A tryptophan on a β-strand is the most distinctive residue of the site studied here, on small ribosomal subunit protein bS6 from the Microgenomates group. The binder is an antibody Fv.

Target sequence: MNYELTLVLRGDATPAKRKSTADFVEKLVKTFKGSIKKTEDWGKVDLAYEVAKNNSGIFLHFVLELDPAGAKALGEKIRMEEGIIRHLMVRKEKSASA

Starting design: VH: QVQLVQSGAEVKKPGASVKVSCKASGYTSTFTIDHWVRQAPGQGLEWMGEILPLYGIPNYNEKFKSRVTMTRDTSTSTVYMELSSLRSEDTAVYYCARQSSPDSGLLWGQGTTVTVSS VL: DIQMTQSPSSLSASVGDRVTITCRASQGIGTKLAWYQQKPGKAPKLLIYSASTLQTGVPSRFSGSGSGTDFTFTISSLQPEDIATYYCQQYQPNGSTFGQGTKLEIK

Predicted complex (target, then binder):
Amino acid sequence: MNYELTLVLRGDATPAKRKSTADFVEKLVKTFKGSIKKTEDWGKVDLAYEVAKNNSGIFLHFVLELDPAGAKALGEKIRMEEGIIRHLMVRKEKSASA
Amino acid sequence: QVQLVQSGAEVKKPGASVKVSCKASGYTSTFTIDHWVRQAPGQGLEWMGEILPLYGIPNYNEKFKSRVTMTRDTSTSTVYMELSSLRSEDTAVYYCARQSSPDSGLLWGQGTTVTVSS
Amino acid sequence: DIQMTQSPSSLSASVGDRVTITCRASQGIGTKLAWYQQKPGKAPKLLIYSASTLQTGVPSRFSGSGSGTDFTFTISSLQPEDIATYYCQQYQPNGSTFGQGTKLEIK
Repeated sequence: MNYELTLVLRGDATPAKRKSTADFVEKLVKTFKGSIKKTEDWGKVDLAYEVAKNNSGIFLHFVLELDPAGAKALGEKIRMEEGIIRHLMVRKEKSASA
Repeated sequence: QVQLVQSGAEVKKPGASVKVSCKASGYTSTFTIDHWVRQAPGQGLEWMGEILPLYGIPNYNEKFKSRVTMTRDTSTSTVYMELSSLRSEDTAVYYCARQSSPDSGLLWGQGTTVTVSS
Repeated sequence: DIQMTQSPSSLSASVGDRVTITCRASQGIGTKLAWYQQKPGKAPKLLIYSASTLQTGVPSRFSGSGSGTDFTFTISSLQPEDIATYYCQQYQPNGSTFGQGTKLEIK
């Protein structure tokens, strides 16, 4: 199954924290027998209104292949992680054709 | 490939508001940054702001912040830009443009001409 | 706010000429810079992103270089269909700005 995961980190997250968060996701995906198709660091985006008391956020985006049980387990682990203030997991039914 | 299709041309009087729509069709990334850019006749490109359609969170150019509202409707894959208190200087072509990855440039809609005249 | 200063504002050249346009950012933007071509009555078209990466389907006579604050766009051999206005754009995550444009004409 194809999933897209978007994470929002605190706007003051360092480049090192952004990398370690991506590594954390990669390790979990492997543990849950999935694969990462793409990892994107969108950087810091200012927000017109606050999200969890933050006026900016670091946005990371992942394209994953994972079974539904693995996707649920990944979401539970992410929810427990300090520094990740929001996440969204979206199931994609098929890849875009060329 | 994603395509961005904008609503049709508008003619408005000073003091009115205009709401331009931009619908994405085809495959698109779940996370994008969608921009609004305008171009007055004979002038360059002016960035008005952006929205994160997944979250509905905008970020506005300070010049327009008091008059612009950017929103989205996830069910129709559509983003909107509304500009209020229109002046003749707001006569322009308004573009939506989508950034689909952090390293990519923009894919542009066809533009929407807004004419503000009495 | 990051200001983009583009030069020249207009340029006249002959078919076959090498054309160079520059763009300067008011502060460092790494390689988060794109170049667009706009023909009259049309939306801008992406030519180059990440300062130097050619967009798919764009002819190889177009190129870009630079990082930090100083960027260069080059057409190695001008063709008649290259008549347009060219814009640079910085796209750091926190808002975007465009250069004021360079109108390119054929002599």

Every structure and binding outcome described here is computed rather than measured. Binder residues carry H: (heavy) or L: (light) and are numbered sequentially along each chain; unprefixed residues belong to the target. The tryptophan, Trp42, initially meets CDR-H1 and CDR-H3, while CDR-H2 covers the sheet around Phe59. Each mutant is compared with the parent sequence, the best design up to that point.

The first mutant is H:Y55K + H:P58Y, both in CDR-H2. H:Tyr55 lies against Thr6, Val8, Phe59, Arg86 and Leu88, while H:Pro58 touches Ala48 and Tyr49 and shares a backbone hydrogen bond with Ala48. Predicted affinity falls sharply, and no reliable pose emerges. Lysine probably suits this largely nonpolar patch poorly, though losing the proline could matter as much.

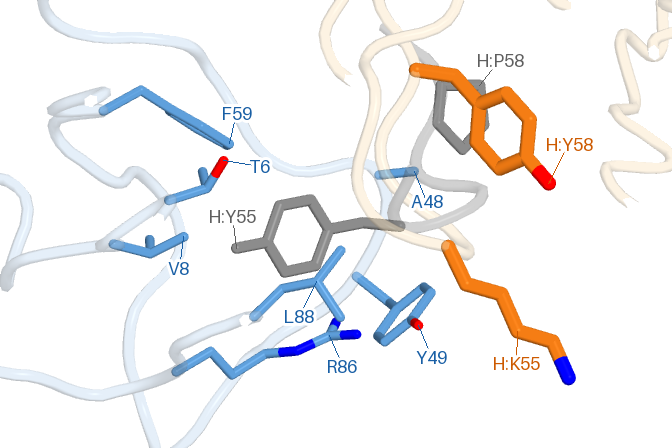
H:Y55K + H:P58Y near Thr6, Val8, Ala48, Tyr49 and Phe59, with old side chains gray, new ones orange and target residues blue. Throughout, dashed lines are the polar contacts of just the one model drawn; the text counts only contacts that most of the models share.

H:P102T replaces the CDR-H3 proline that rests on Glu40, Asp41 and Trp42. The modelled interface deteriorates severely, leaving the binder without a well-defined position. Proline restricts the backbone, so threonine may loosen the loop.

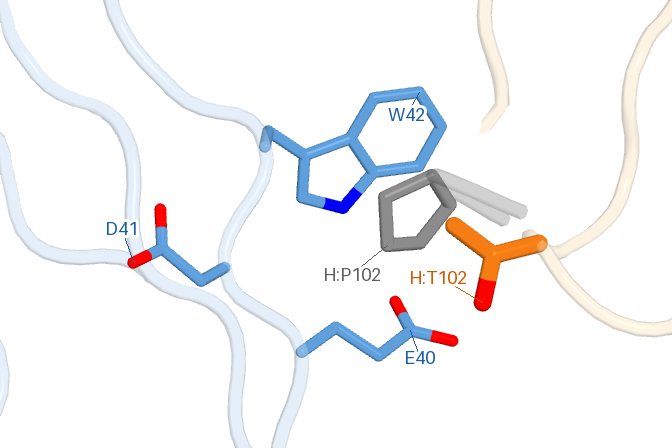
H:P102T beside Glu40, Asp41 and Trp42, overlaid on the parent's pose.

H:Y27F + H:L54G removes a CDR-H1 hydrogen bond to Glu4 and a CDR-H2 side chain touching Thr6 and Leu88. Predicted affinity is far lower, and the docking is uncertain. Phenylalanine lacks the hydroxyl and glycine offers no side chain for packing; either loss could be responsible.

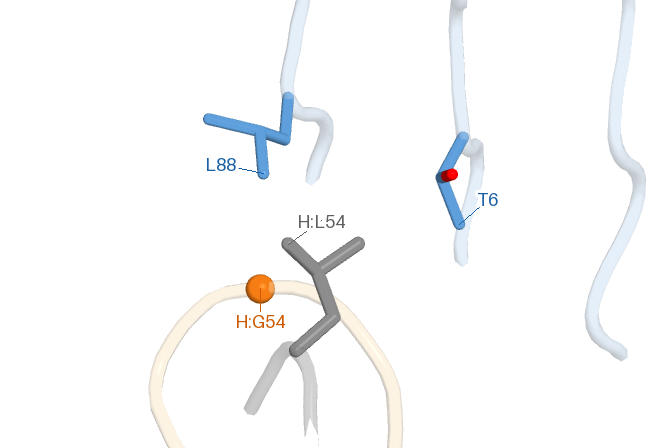
H:L54G with Thr6 and Leu88.

H:F31L + H:P102W changes both the proline beside Trp42 and the CDR-H1 ring that contacts Thr6, Trp42, Phe59 and His61. Predicted affinity drops steeply, with no dependable model of the complex. Two contacts with Trp42 change at once, so their effects cannot be separated.

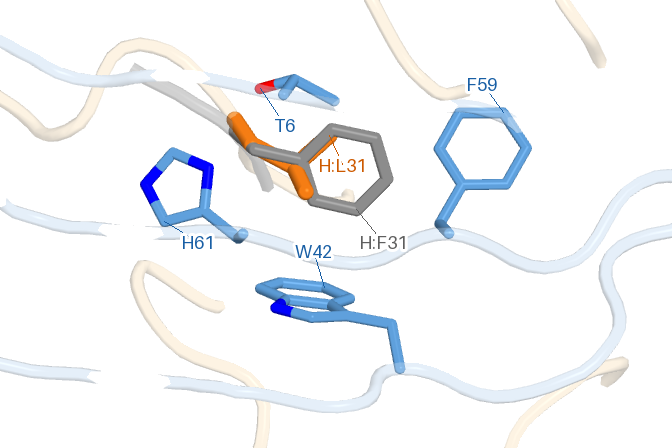
H:F31L among Thr6, Trp42, Phe59 and His61.

H:P102L puts leucine at the contact with Glu40, Asp41 and Trp42. Predicted affinity is much lower, and the pose is again unresolved. Nonpolar character alone apparently cannot stand in for proline's compact ring.

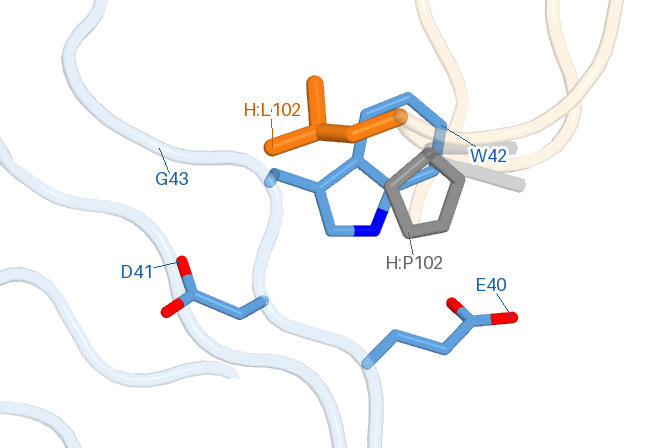
H:P102L along Glu40 to Gly43, superimposed on the parent's pose.

H:F31M exchanges the ring among Thr6, Trp42, Phe59 and His61 for a flexible, sulfur-containing chain. Predicted affinity rises, and this mutant becomes the parent sequence. H:Met31 keeps the three aromatic partners but not Thr6. H:Ser29 gains a hydrogen bond to Glu4 and L:Asn94 one to the Lys44 backbone, while H:Tyr55 loses Thr6, Arg86 and Leu88. Methionine may fit between the rings more readily than rigid phenylalanine.

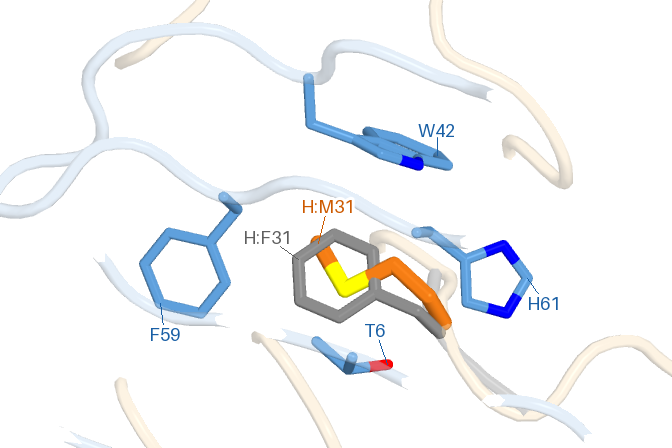
H:F31M with Thr6, Trp42, Phe59 and His61.

H:L52F enlarges a CDR-H2 residue that now leans on Phe59. Predicted affinity falls. The ring reaches Val45 as well as Phe59, H:Tyr55 regains Arg86, and L:Asn94 trades its hydrogen bond to Lys44 for one to Asp46. These contacts do not explain the decline, although crowding is possible.

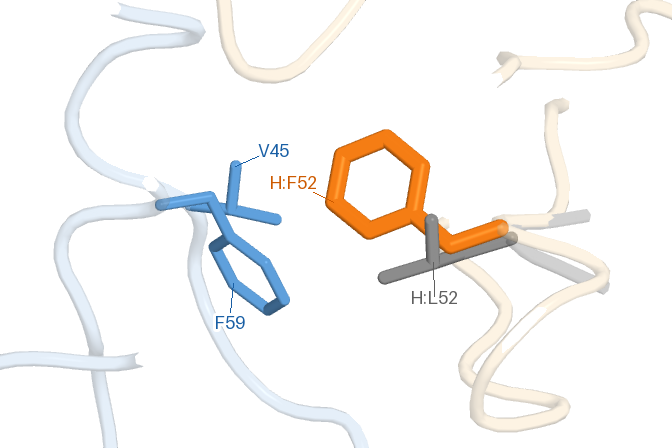
H:L52F next to Val45 and Phe59.

H:T32L + H:L54Y alters a CDR-H1 threonine that only grazes Trp42 and the leucine on Thr6 and Leu88. The modelled interface deteriorates badly, and no convincing arrangement is found. Both swaps add bulk, and either might disturb its loop.

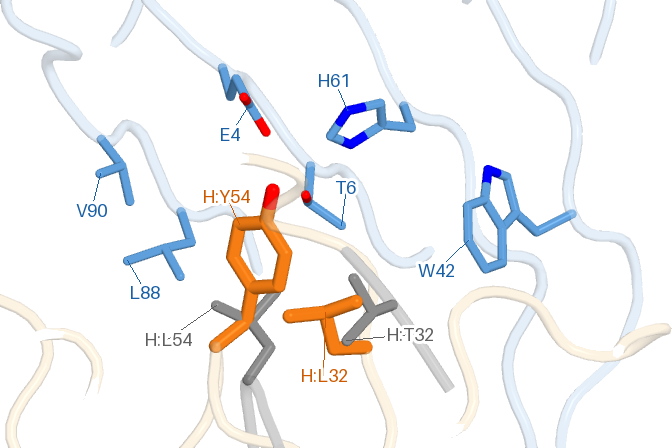
H:T32L + H:L54Y near Glu4, Thr6, Trp42, His61, Leu88 and Val90.

H:S29L removes the CDR-H1 hydroxyl that hydrogen-bonds to Glu4. Predicted affinity is far lower. H:Leu29 bonds to Lys92 through its backbone, but H:Thr28 loses its own bond to Lys92, and H:Thr30 loses its backbone bond and packing with Glu4. H:Tyr55 recovers Thr6 and Arg86, adding a bond to the Thr6 backbone. The rearranged polar contacts of CDR-H1 may be costly in this parent.

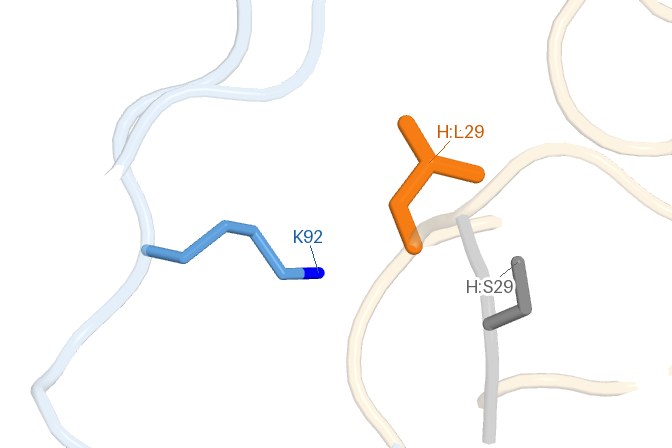
H:S29L and Lys92, with the parent overlaid on the mutant's pose.

H:Q99L replaces a CDR-H3 glutamine that lies against Trp42. Predicted affinity falls a long way, with no trustworthy pose. Leucine might seem a natural partner for tryptophan, but glutamine's unbranched reach or polar amide may be needed here.

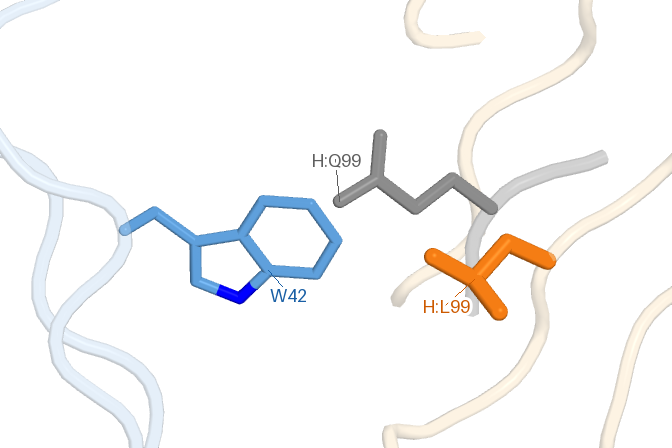
H:Q99L and Trp42, superimposed on the parent's pose.

H:P102K places a positive charge where proline meets Glu40, Asp41 and Trp42. Despite the two acidic neighbours, predicted affinity is much lower and the binder's placement is unclear. Together with the threonine and leucine results, this suggests that shape and rigidity matter more here than charge pairing.

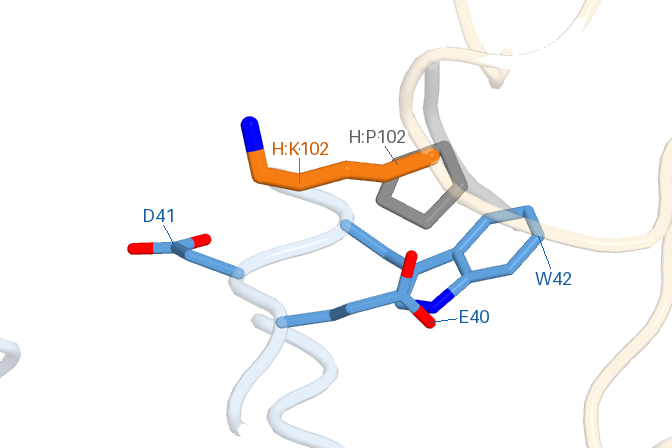
H:P102K beside Glu40, Asp41 and Trp42.

H:E50F + L:P93V changes a CDR-H2 glutamate with no persistent target contact and a CDR-L3 proline that just brushes Trp42 and Lys44. The modelled interface improves, and both swaps enter the parent sequence. H:Phe50 packs against Val45, whereas L:Val93 makes no stable contact. H:Tyr55 regains Thr6 and Arg86, H:Pro58 restores its backbone bond with Ala48, and L:Asn94 loses Lys44 and Val45. Replacing a charge with a ring beside Val45 is plausibly helpful, but neither swap is tested alone.

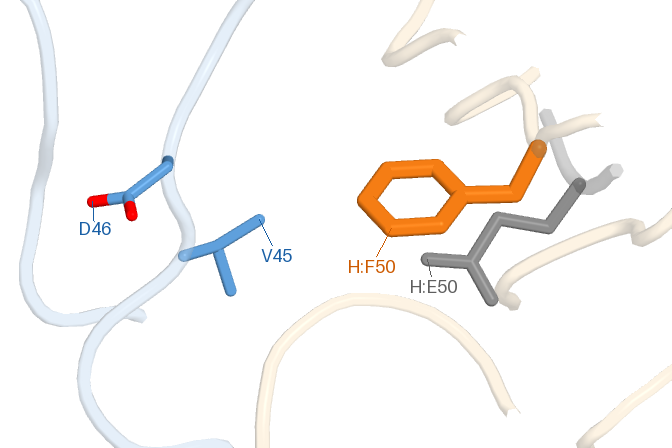
H:E50F with Val45 and Asp46.

H:S29L is applied to this new parent, where the serine still bonds to Glu4. Predicted affinity is essentially unchanged, and serine is kept. The leucine backbone again bonds to Lys92, while hydrogen bonds from H:Tyr27, H:Thr28 and H:Thr30 disappear. The cost of this swap seems to depend on the rest of the binder, and the contacts do not show why.

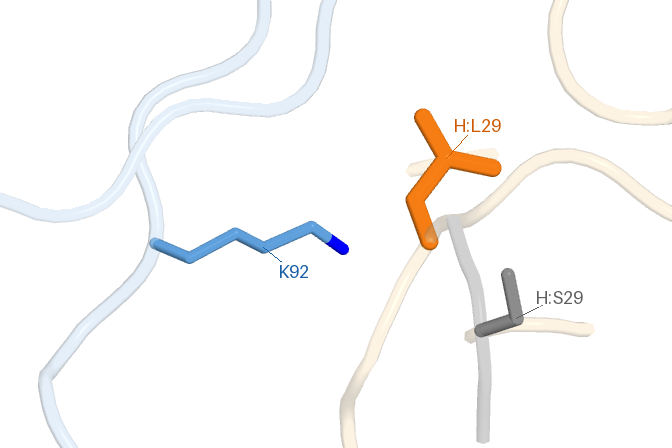
H:S29L near Lys92, with the parent superimposed on the mutant's pose.

H:I57W enlarges a CDR-H2 residue touching Leu47 and Tyr49. Predicted affinity is higher, and the swap is carried forward. H:Trp57 retains both partners and adds Val8, Val51, Phe59 and Arg86. H:Met31 picks up Thr6, while H:Tyr55 gives up Arg86 and H:Pro58 its packing on Ala48. The broad indole probably fills space between the target's loop and sheet that isoleucine cannot span.

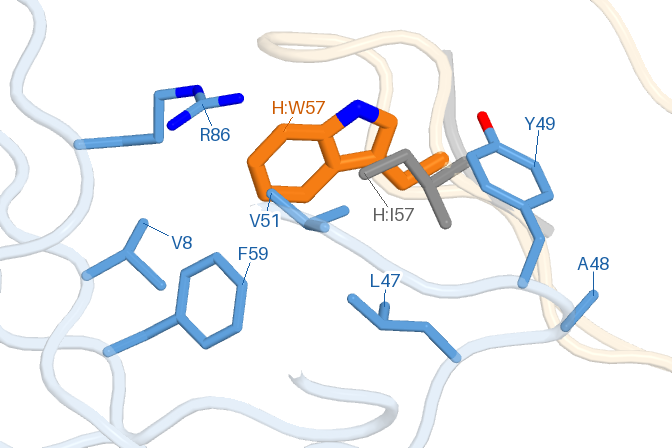
H:I57W among Val8, Leu47, Ala48, Tyr49, Val51, Phe59 and Arg86.

H:L52F + L:V93P enlarges the leucine on Phe59 and restores proline where valine has no lasting target contact. The modelled interface deteriorates. H:Phe52 touches Val45 and Phe59, L:Pro93 touches Trp42 and Gly43, and H:Pro58 packs on Ala48 again, but H:Met31 loses Thr6. The result agrees with H:L52F alone, so the ring may be a poor fit; the proline's share is unknown.

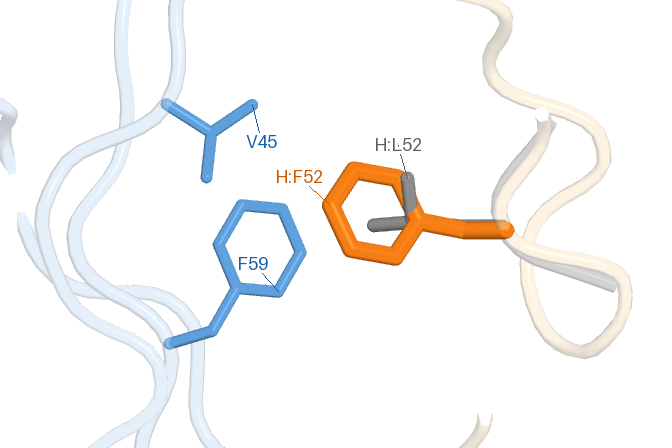
H:L52F with Val45 and Phe59.

The best design overall is H:F31M + H:E50F + H:I57W + L:P93V. Its predicted affinity is far higher than that of the starting design, and its interface is modelled with confidence.

Best design: VH: QVQLVQSGAEVKKPGASVKVSCKASGYTSTMTIDHWVRQAPGQGLEWMGFILPLYGWPNYNEKFKSRVTMTRDTSTSTVYMELSSLRSEDTAVYYCARQSSPDSGLLWGQGTTVTVSS VL: DIQMTQSPSSLSASVGDRVTITCRASQGIGTKLAWYQQKPGKAPKLLIYSASTLQTGVPSRFSGSGSGTDFTFTISSLQPEDIATYYCQQYQVNGSTFGQGTKLEIK

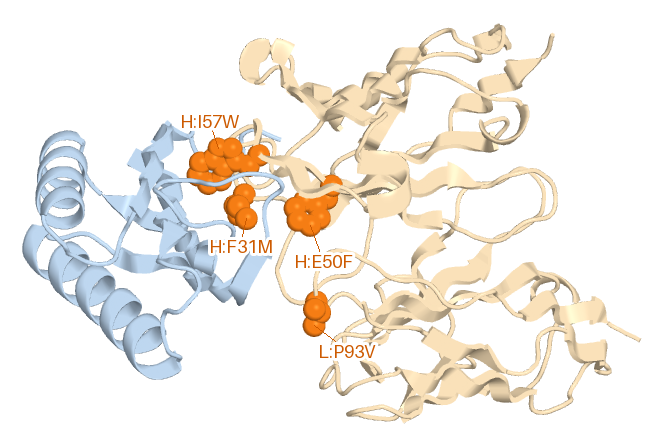
The whole complex, with the target pale blue, the binder pale orange and side chains that differ from the start as orange spheres.

The predictions favor a binder that surrounds Trp42 with flexible methionine at H:31, isoleucine at H:33, glutamine at H:99 and rigid proline at H:102. Across the nonpolar patch, they favor tryptophan at H:57 reaching from Val8 to Tyr49, and the medium-sized leucine at H:52 on Phe59. Phenylalanine at H:50, on Val45, is supported only together with L:Val93. H:Leu54, H:Tyr55 and H:Pro58 complete this surface and are worth retaining, although they are changed only in paired swaps.

At the polar margins, the models favor the small hydroxyl side chains of H:Ser29 and H:Thr30 at Glu4, the amides of H:Asn59 and L:Asn94 at Asp46, and backbone hydrogen bonds to Ala48, Tyr49 and Lys92. They argue against replacing H:Pro102, against leucine at H:99 and against phenylalanine at H:52. Leucine at H:29 is neutral at best.